Side-chain recognition between a minibinder and a Gordonia DUF7832 protein

The target was a DUF7832 domain-containing protein from Gordonia.

Target sequence: MTYDDAEWHTDSVIDLGLDESAGAIHIAAFMGWACRRGLVPADDHADAIADATSETDRPTGFVATHFVSQINVNNLTPRGNLFAEQCYDAYLRALPGTELMARYDNDYRVPDTWDTVEEIGALLDELYAEWESQGGRLAER

Starting binder sequence: PSEDEIRQIMIKILNKIISILQKILPFVIKNNKGGSPILTIIIFILEPIIRFLQRILDYLEEGDPEALIPKKFRR

Predicted starting complex, target first:
Amino acid sequence: MTYDDAEWHTDSVIDLGLDESAGAIHIAAFMGWACRRGLVPADDHADAIADATSETDRPTGFVATHFVSQINVNNLTPRGNLFAEQCYDAYLRALPGTELMARYDNDYRVPDTWDTVEEIGALLDELYAEWESQGGRLAER
Amino acid sequence: PSEDEIRQIMIKILNKIISILQKILPFVIKNNKGGSPILTIIIFILEPIIRFLQRILDYLEEGDPEALIPKKFRR
Repeated sequence: MTYDDAEWHTDSVIDLGLDESAGAIHIAAFMGWACRRGLVPADDHADAIADATSETDRPTGFVATHFVSQINVNNLTPRGNLFAEQCYDAYLRALPGTELMARYDNDYRVPDTWDTVEEIGALLDELYAEWESQGGRLAER
Repeated sequence: PSEDEIRQIMIKILNKIISILQKILPFVIKNNKGGSPILTIIIFILEPIIRFLQRILDYLEEGDPEALIPKKFRR
């Protein structure tokens, strides 16, 4: 299962006159957030979690290095996959309505910085909390 | 074994291979800060292999031949 891939956005970013890496910014924000929130398997991706915490490289370099600019079922914990399966489309639909995107016109034009990741991370925190309140958590009994 | 059982075995094997390659790739990238030609070639080969294997996995999971073709999004 592939939730997103920077290659799917290449034509759109080129048509906007942007560098190809612009198609990976929202992917980097999701994976950076997932690393910081324990939704990425630590045993398999310890270096990615460390880099997301230390903010190593630009976010698009980070996601290219560790995740091939994709979001796949192998990149997330079981809980991360439940969230992504149910909420990733809502994440993409919510991005254009954010104050960040109002400043930059769309999600492809936002800066490739960890400040962007943090701002988008606040949206993801809200979506995650709403998802949890609606019974999104795994059964633990 | 049925076709569904064979498909599930292939899915498990591909998941393991992709997981291993995704651990190797960051290690090679981080050890190539000096710009070694050999490590650069390995990175150049590994990234497309991982993407291709992921497309095969998506095809096996979804049963859709278009999973083998990169999607195009317009926003």

Nothing was tested at the bench, and every structure and change in binding described here was predicted by a model.

With the mutation of Glu47 to Asp introduced in the binder's second helix, predicted affinity for the target fell. Glu47 had only grazed target Val68, yet the shorter acid left the candidate without a reliable binding pose. So marginal a contact did not explain the loss, and Glu47 was kept.

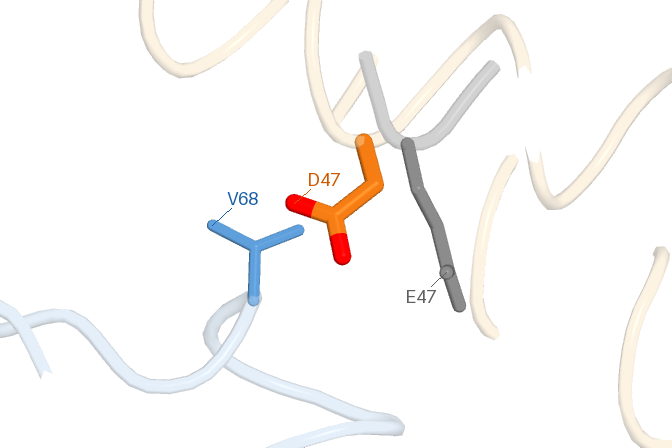
Glu47 to Asp beside Val68, with the old side chain gray, the new one orange and the target residue blue. Each close-up shows one of several predicted models, with close polar atoms joined by dashes; the text goes by what most predictions agree on, which may be fewer bonds.

The predicted consequence of mutating Lys71 to Asp, in the binder's C-terminal tail, was weakened binding. Lys71 had rested against target Trp8, and without it no dependable complex emerged. Lysine offers an aromatic ring a long hydrocarbon stem, which a short carboxylate probably could not replace. Lys71 stayed.

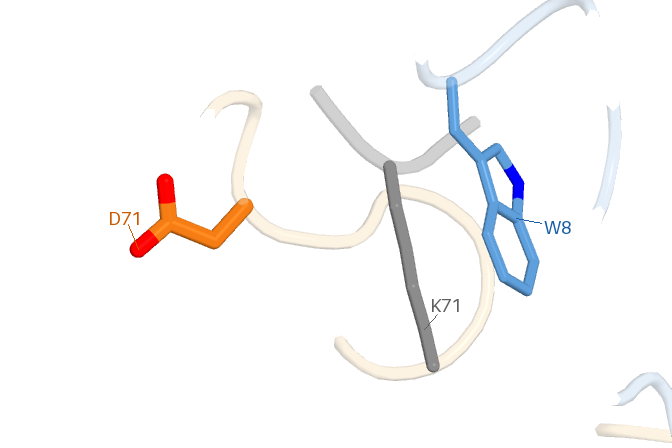
Lys71 to Asp near target Trp8, with the candidate laid onto the parent's pose.

The Arg51 to Phe mutation, in the second helix, compromised modelled affinity. Arg51 had formed salt bridges with target Asp5 and Glu7, packed against Glu7, Val68 and Gln70, and hydrogen-bonded to the Val68 backbone. Phenylalanine supplies neither charge nor a side-chain donor, a likely reason why the candidate's placement became uncertain. The arginine was retained.

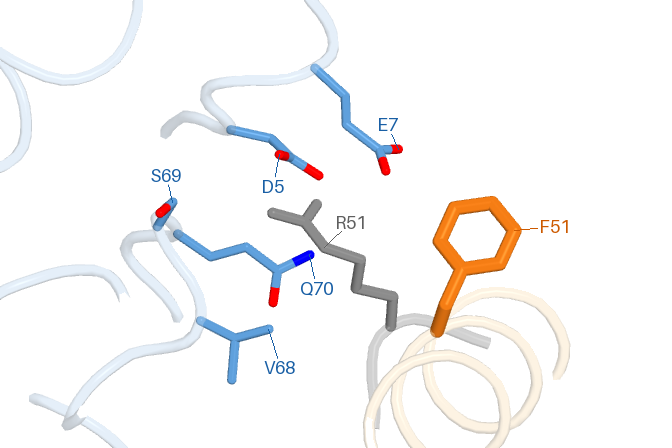
Arg51 to Phe, laid onto the parent's pose, with target Asp5, Glu7, Val68, Ser69 and Gln70.

When Ile29 was mutated to Gln in the first helix, computed affinity dropped. Ile29 had lain against target Thr65, whereas the glutamine candidate could not be positioned with confidence. A flexible, polar amide was presumably a poorer cover for this surface than a hydrophobic group, and the mutation was discarded.

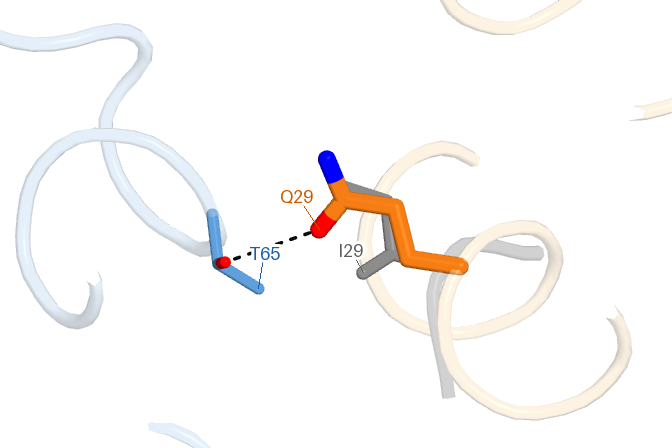
Ile29 to Gln beside target Thr65.

Mutating the C-terminal Arg75 to Ile resulted in stronger predicted binding. Arginine had paired with target Asp107 and leaned on Tyr108. Isoleucine nestled among target His9, His26, Leu92, Leu95, Pro96, Asp107 and Tyr108, and its backbone hydrogen-bonded to Tyr108. Binder Phe73 also reached target Leu92 and binder Arg74 met target Ser12, although binder Arg51 stopped packing on target Glu7. Filling a largely hydrophobic pocket appeared to be worth more than the salt bridge. This candidate became the parent sequence.

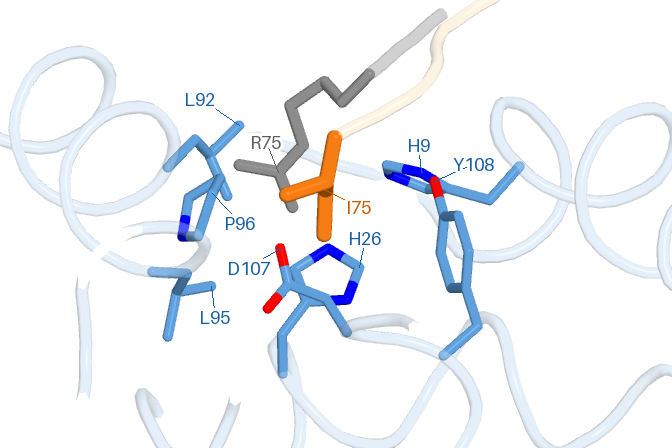
Arg75 to Ile, with the old binder laid onto the new pose, among target His9, His26, Leu92, Leu95, Pro96, Asp107 and Tyr108.

The paired mutations Pro26 to Ser, in the first helix, and Lys71 to Met, in the tail, severely compromised predicted affinity. Pro26 had packed against target Thr65 and His66, and Lys71 against target Trp8. The candidate had no trustworthy pose, and the damage could not be assigned to either mutation alone. Neither was kept.

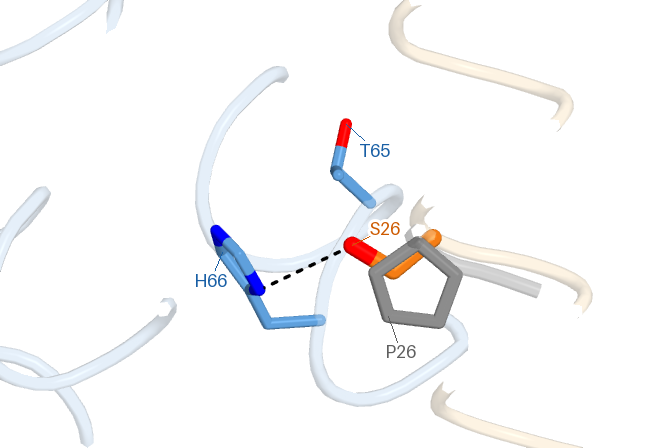
Pro26 to Ser beside target Thr65 and His66.

With Pro26 to Lys and Ile75 to Arg introduced together, modelled affinity fell sharply. No convincing complex remained to replace the proline's contact with target Thr65 and His66 or the isoleucine's fit in the pocket. Restoring Arg75 undid the earlier gain, but the starting binder had docked with that residue, so Lys26 probably contributed too. The parent sequence stood.

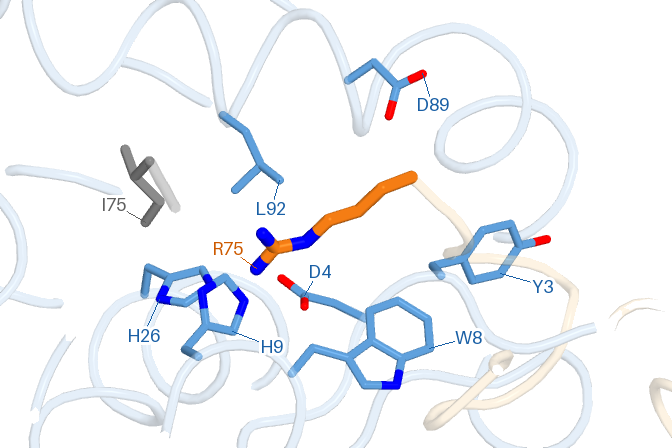
Ile75 to Arg, laid onto the parent's pose, with target Tyr3, Asp4, Trp8, His9, His26, Asp89 and Leu92.

The computed consequence of Pro26 to Thr was strengthened binding. In place of proline's packing on target Thr65 and His66, threonine hydrogen-bonded to the Thr65 backbone. Binder Lys30 also settled against Thr65, while binder Gln22 lost its hydrogen bond to target Asn75 and binder Lys23 its packing on target Asp44. The new bond may have helped, as may the removal of a proline from a helix. Thr26 joined Ile75 in the parent sequence.

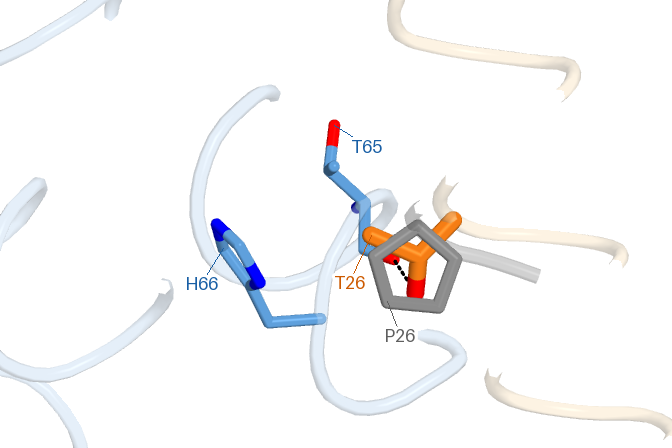
Pro26 to Thr beside target Thr65 and His66.

The Glu61 to Asp mutation, late in the second helix, reduced predicted affinity. Glu61 had hydrogen-bonded to the backbone of target Met1, which aspartate only brushed. With the charge unchanged, the shorter reach was the likely cause, and a new bond from binder Asp58 to the target Thr2 backbone did not compensate. Glu61 was retained.

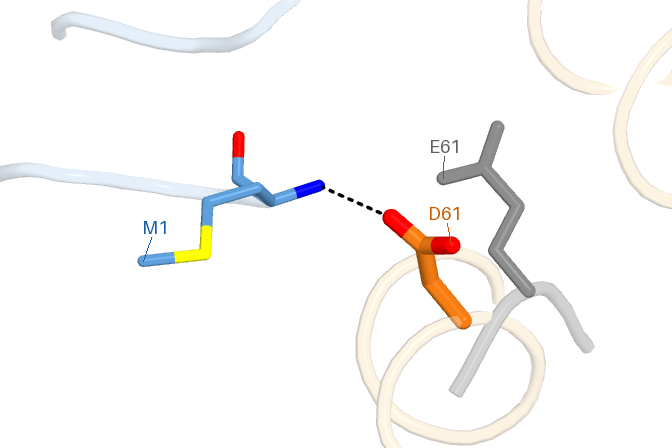
Glu61 to Asp beside target Met1.

With Asp58 mutated to Glu, about a turn earlier in that helix, computed affinity fell steeply. Asp58 had packed on target Met1 and hydrogen-bonded to its backbone and to Thr2. The longer acid yielded no reliable pose, suggesting that the target's N-terminus required a precisely placed partner as well as a suitable charge. Asp58 stayed.

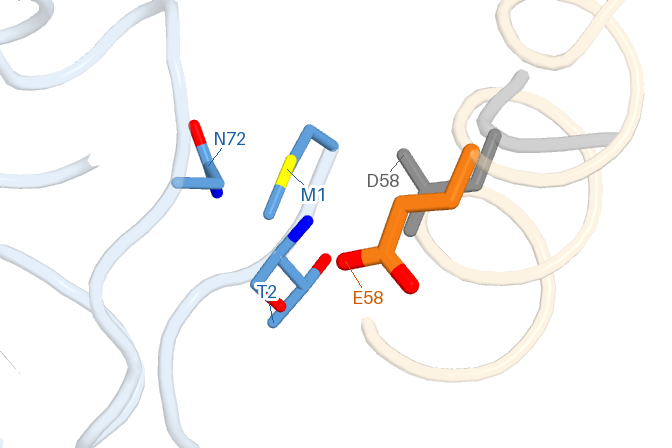
Asp58 to Glu, laid onto the parent's pose, with target Met1, Thr2 and Asn72.

Mutating Lys30 to Phe, in the first helix, led to greatly weakened predicted binding. Lys30 had formed a salt bridge with target Asp51 and packed on Thr65. The candidate docked differently, placing Phe30 against target His26, Leu92, Leu95, Asp107 and Tyr108, the pocket used by Ile75 in the parent sequence. Trading a charged anchor for an exposed ring may have encouraged this competing arrangement. The mutation was dropped.

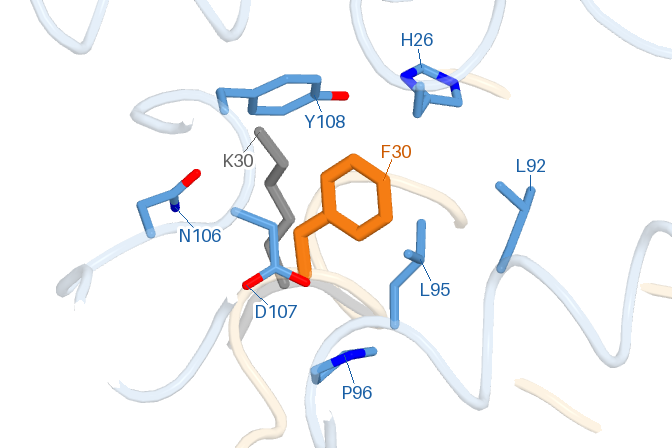
Lys30 to Phe, with the old binder laid onto the new pose, near target His26, Leu92, Leu95, Pro96, Asn106, Asp107 and Tyr108.

The Asp58 to Trp mutation badly compromised modelled affinity. The bulky indole could not accept hydrogen bonds as aspartate could at target Met1 and Thr2, and the binder's position again became uncertain. Together with the glutamate result, this suggested a site suited to a short polar side chain. The parent sequence was unchanged.

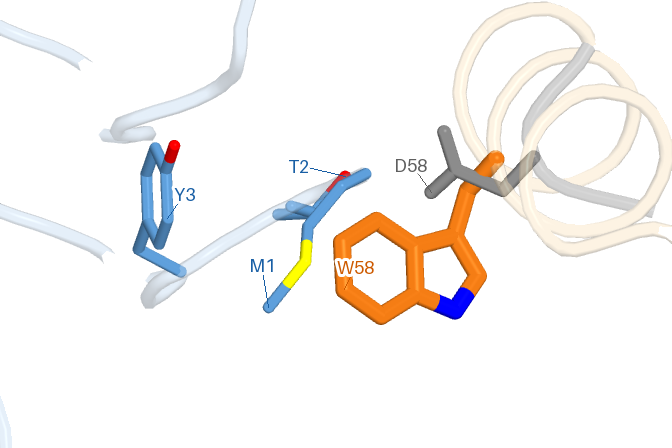
Asp58 to Trp, laid onto the parent's pose, with target Met1, Thr2 and Tyr3.

With Ile29 to Tyr introduced, predicted affinity rose. Isoleucine had contacted only target Thr65, whereas tyrosine covered Ala64 as well. A broad ring seemed to suit this patch better than either isoleucine or glutamine, even though binder Phe73 lost its packing on target His9 and Leu92. Tyr29 was carried forward.

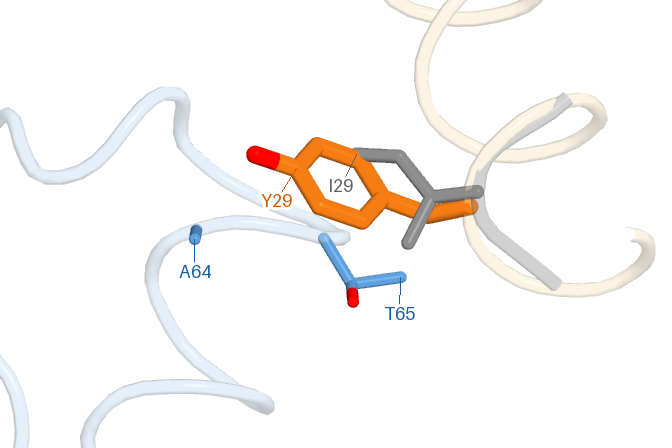
Ile29 to Tyr beside target Ala64 and Thr65.

The modelled consequence of Thr26 to Arg was weaker binding. Arginine gave up the hydrogen bond to the target Thr65 backbone and packed on His66. Binder Lys30 switched its salt bridge from target Asp51 to Asp47, and binder Gln22 exchanged a bond to the target His66 backbone for packing on Val68, a contact that binder Arg51 lost. Binder Phe73 regained target His9. No single exchange clearly explained the decline, and Thr26 remained.

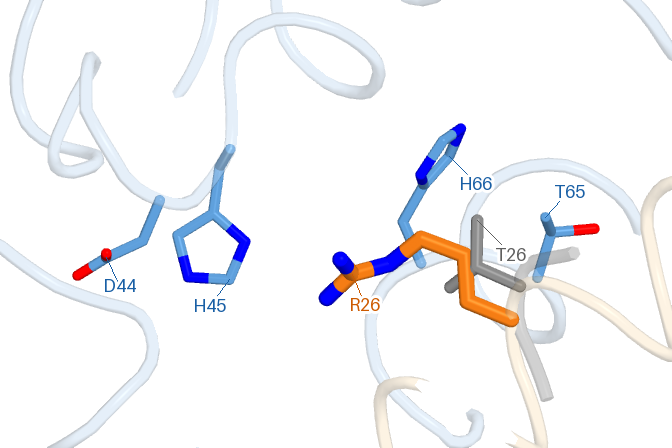
Thr26 to Arg near target Asp44, His45, Thr65 and His66.

The mutations Tyr29 to Ile and Lys33 to Tyr, the latter in the loop between the helices, together greatly compromised computed affinity. Tyr29 had covered target Ala64 and Thr65, while Lys33 had held no lasting contact. The candidate found no dependable pose. Because an earlier parent had docked with Ile29, Tyr33 probably added to the loss, although the contacts did not show how. Both mutations were discarded.

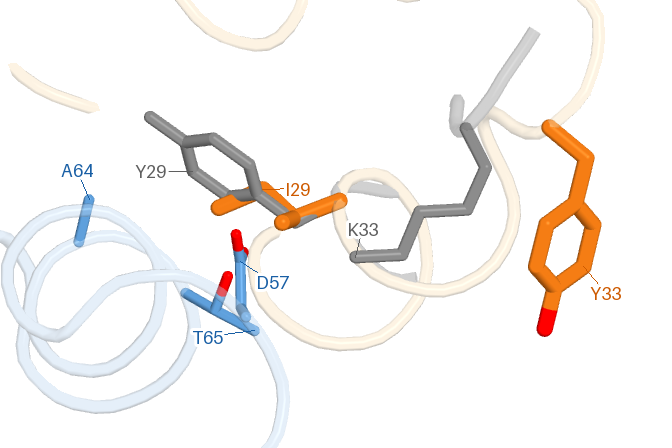
Tyr29 to Ile and Lys33 to Tyr, laid onto the parent's pose, with target Asp57, Ala64 and Thr65.

With Thr26 to Arg and Phe73 to Arg introduced together, predicted affinity rose. Arg26 replaced the bond to the target Thr65 backbone with packing on His45 and His66. In the tail, Arg73 kept phenylalanine's packing and main-chain hydrogen bond with target Trp8 but lost the bond to Ser12. It added packing on target His9 and Leu92, a hydrogen bond to the Tyr3 backbone and a salt bridge with Asp89.

Elsewhere, binder Gln22 left the target His66 backbone and took over from binder Asn15 in bonding to target Asn74. Binder Lys30 moved from target Asp51 to Asp47, and binder Arg51 gained a salt bridge with target Glu7. Since Arg26 alone had lowered predicted affinity, the gain pointed to Arg73, whose stem could pack while its charged tip reached polar partners. Arg73 was never tried without Arg26, and both entered the parent sequence.

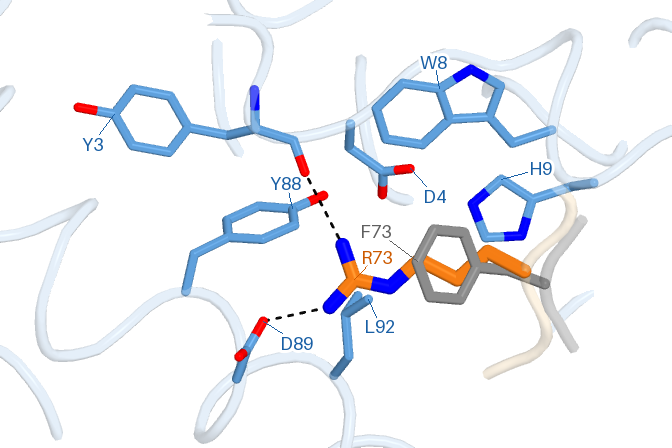
Phe73 to Arg among target Tyr3, Asp4, Trp8, His9, Tyr88, Asp89 and Leu92.

Mutating Ile41 to Met, in the second helix, left predicted binding essentially preserved. Neither side chain made a persistent contact with the target, which probably explained the indifference to this hydrophobic exchange. The parent sequence was retained.

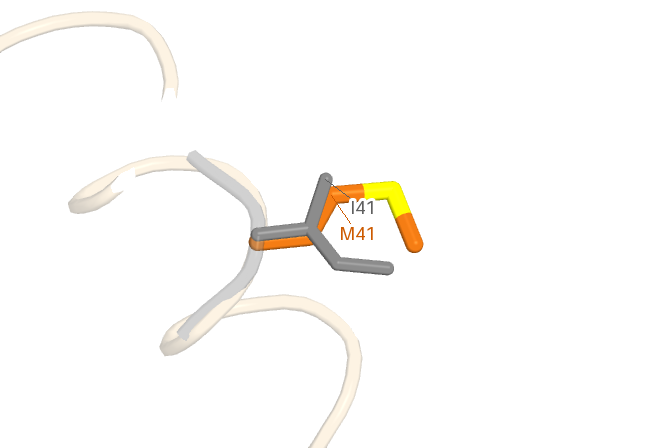
Ile41 to Met, with no target residue close enough to be drawn.

The best design therefore differed from the start by Pro26 to Arg, Ile29 to Tyr, Phe73 to Arg and Arg75 to Ile. It was predicted to bind far better than the starting binder, with a confidently modelled interface.

Final binder sequence: PSEDEIRQIMIKILNKIISILQKILRFVYKNNKGGSPILTIIIFILEPIIRFLQRILDYLEEGDPEALIPKKRRI

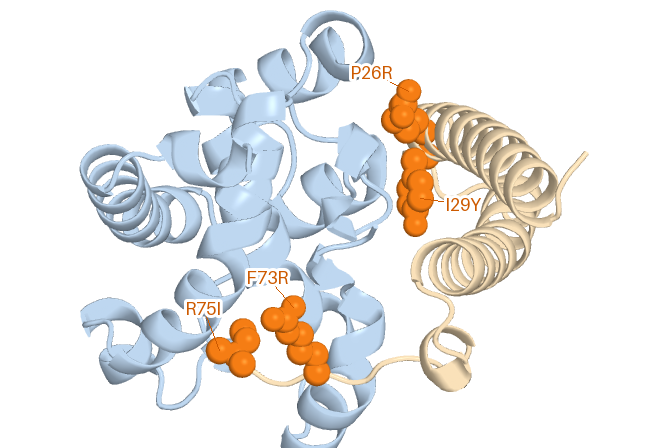
The final complex, with the target pale blue, the binder pale orange and the side chains that differ from the start as orange spheres.

The predictions favored a binder that gripped this target with both helices and the tail. The tail did best with a hydrophobic Ile75 in the pocket around target Leu95, Pro96 and Tyr108, and a long, cationic Arg73 reaching past target Trp8 to Asp89. Lys71 lay on that tryptophan, and Lys72 paired with target Asp11. The first helix and adjoining loop benefited from an aromatic Tyr29 over target Ala64 and Thr65, with Lys30 and Lys33 finally pairing with target Asp47 and Asp57. Position 26 depended on context, favoring threonine over proline and accepting arginine alongside Arg73. The second helix was best served by a positive Arg51 facing target Asp5 and Glu7, and by acids of the original lengths: Glu47, Asp58 and Glu61.

The predictions argued against resizing those acids, adding bulk at position 58, replacing the cations at 30 and 51 with phenylalanine, or placing glutamine at 29, aspartate at 71 or arginine at 75.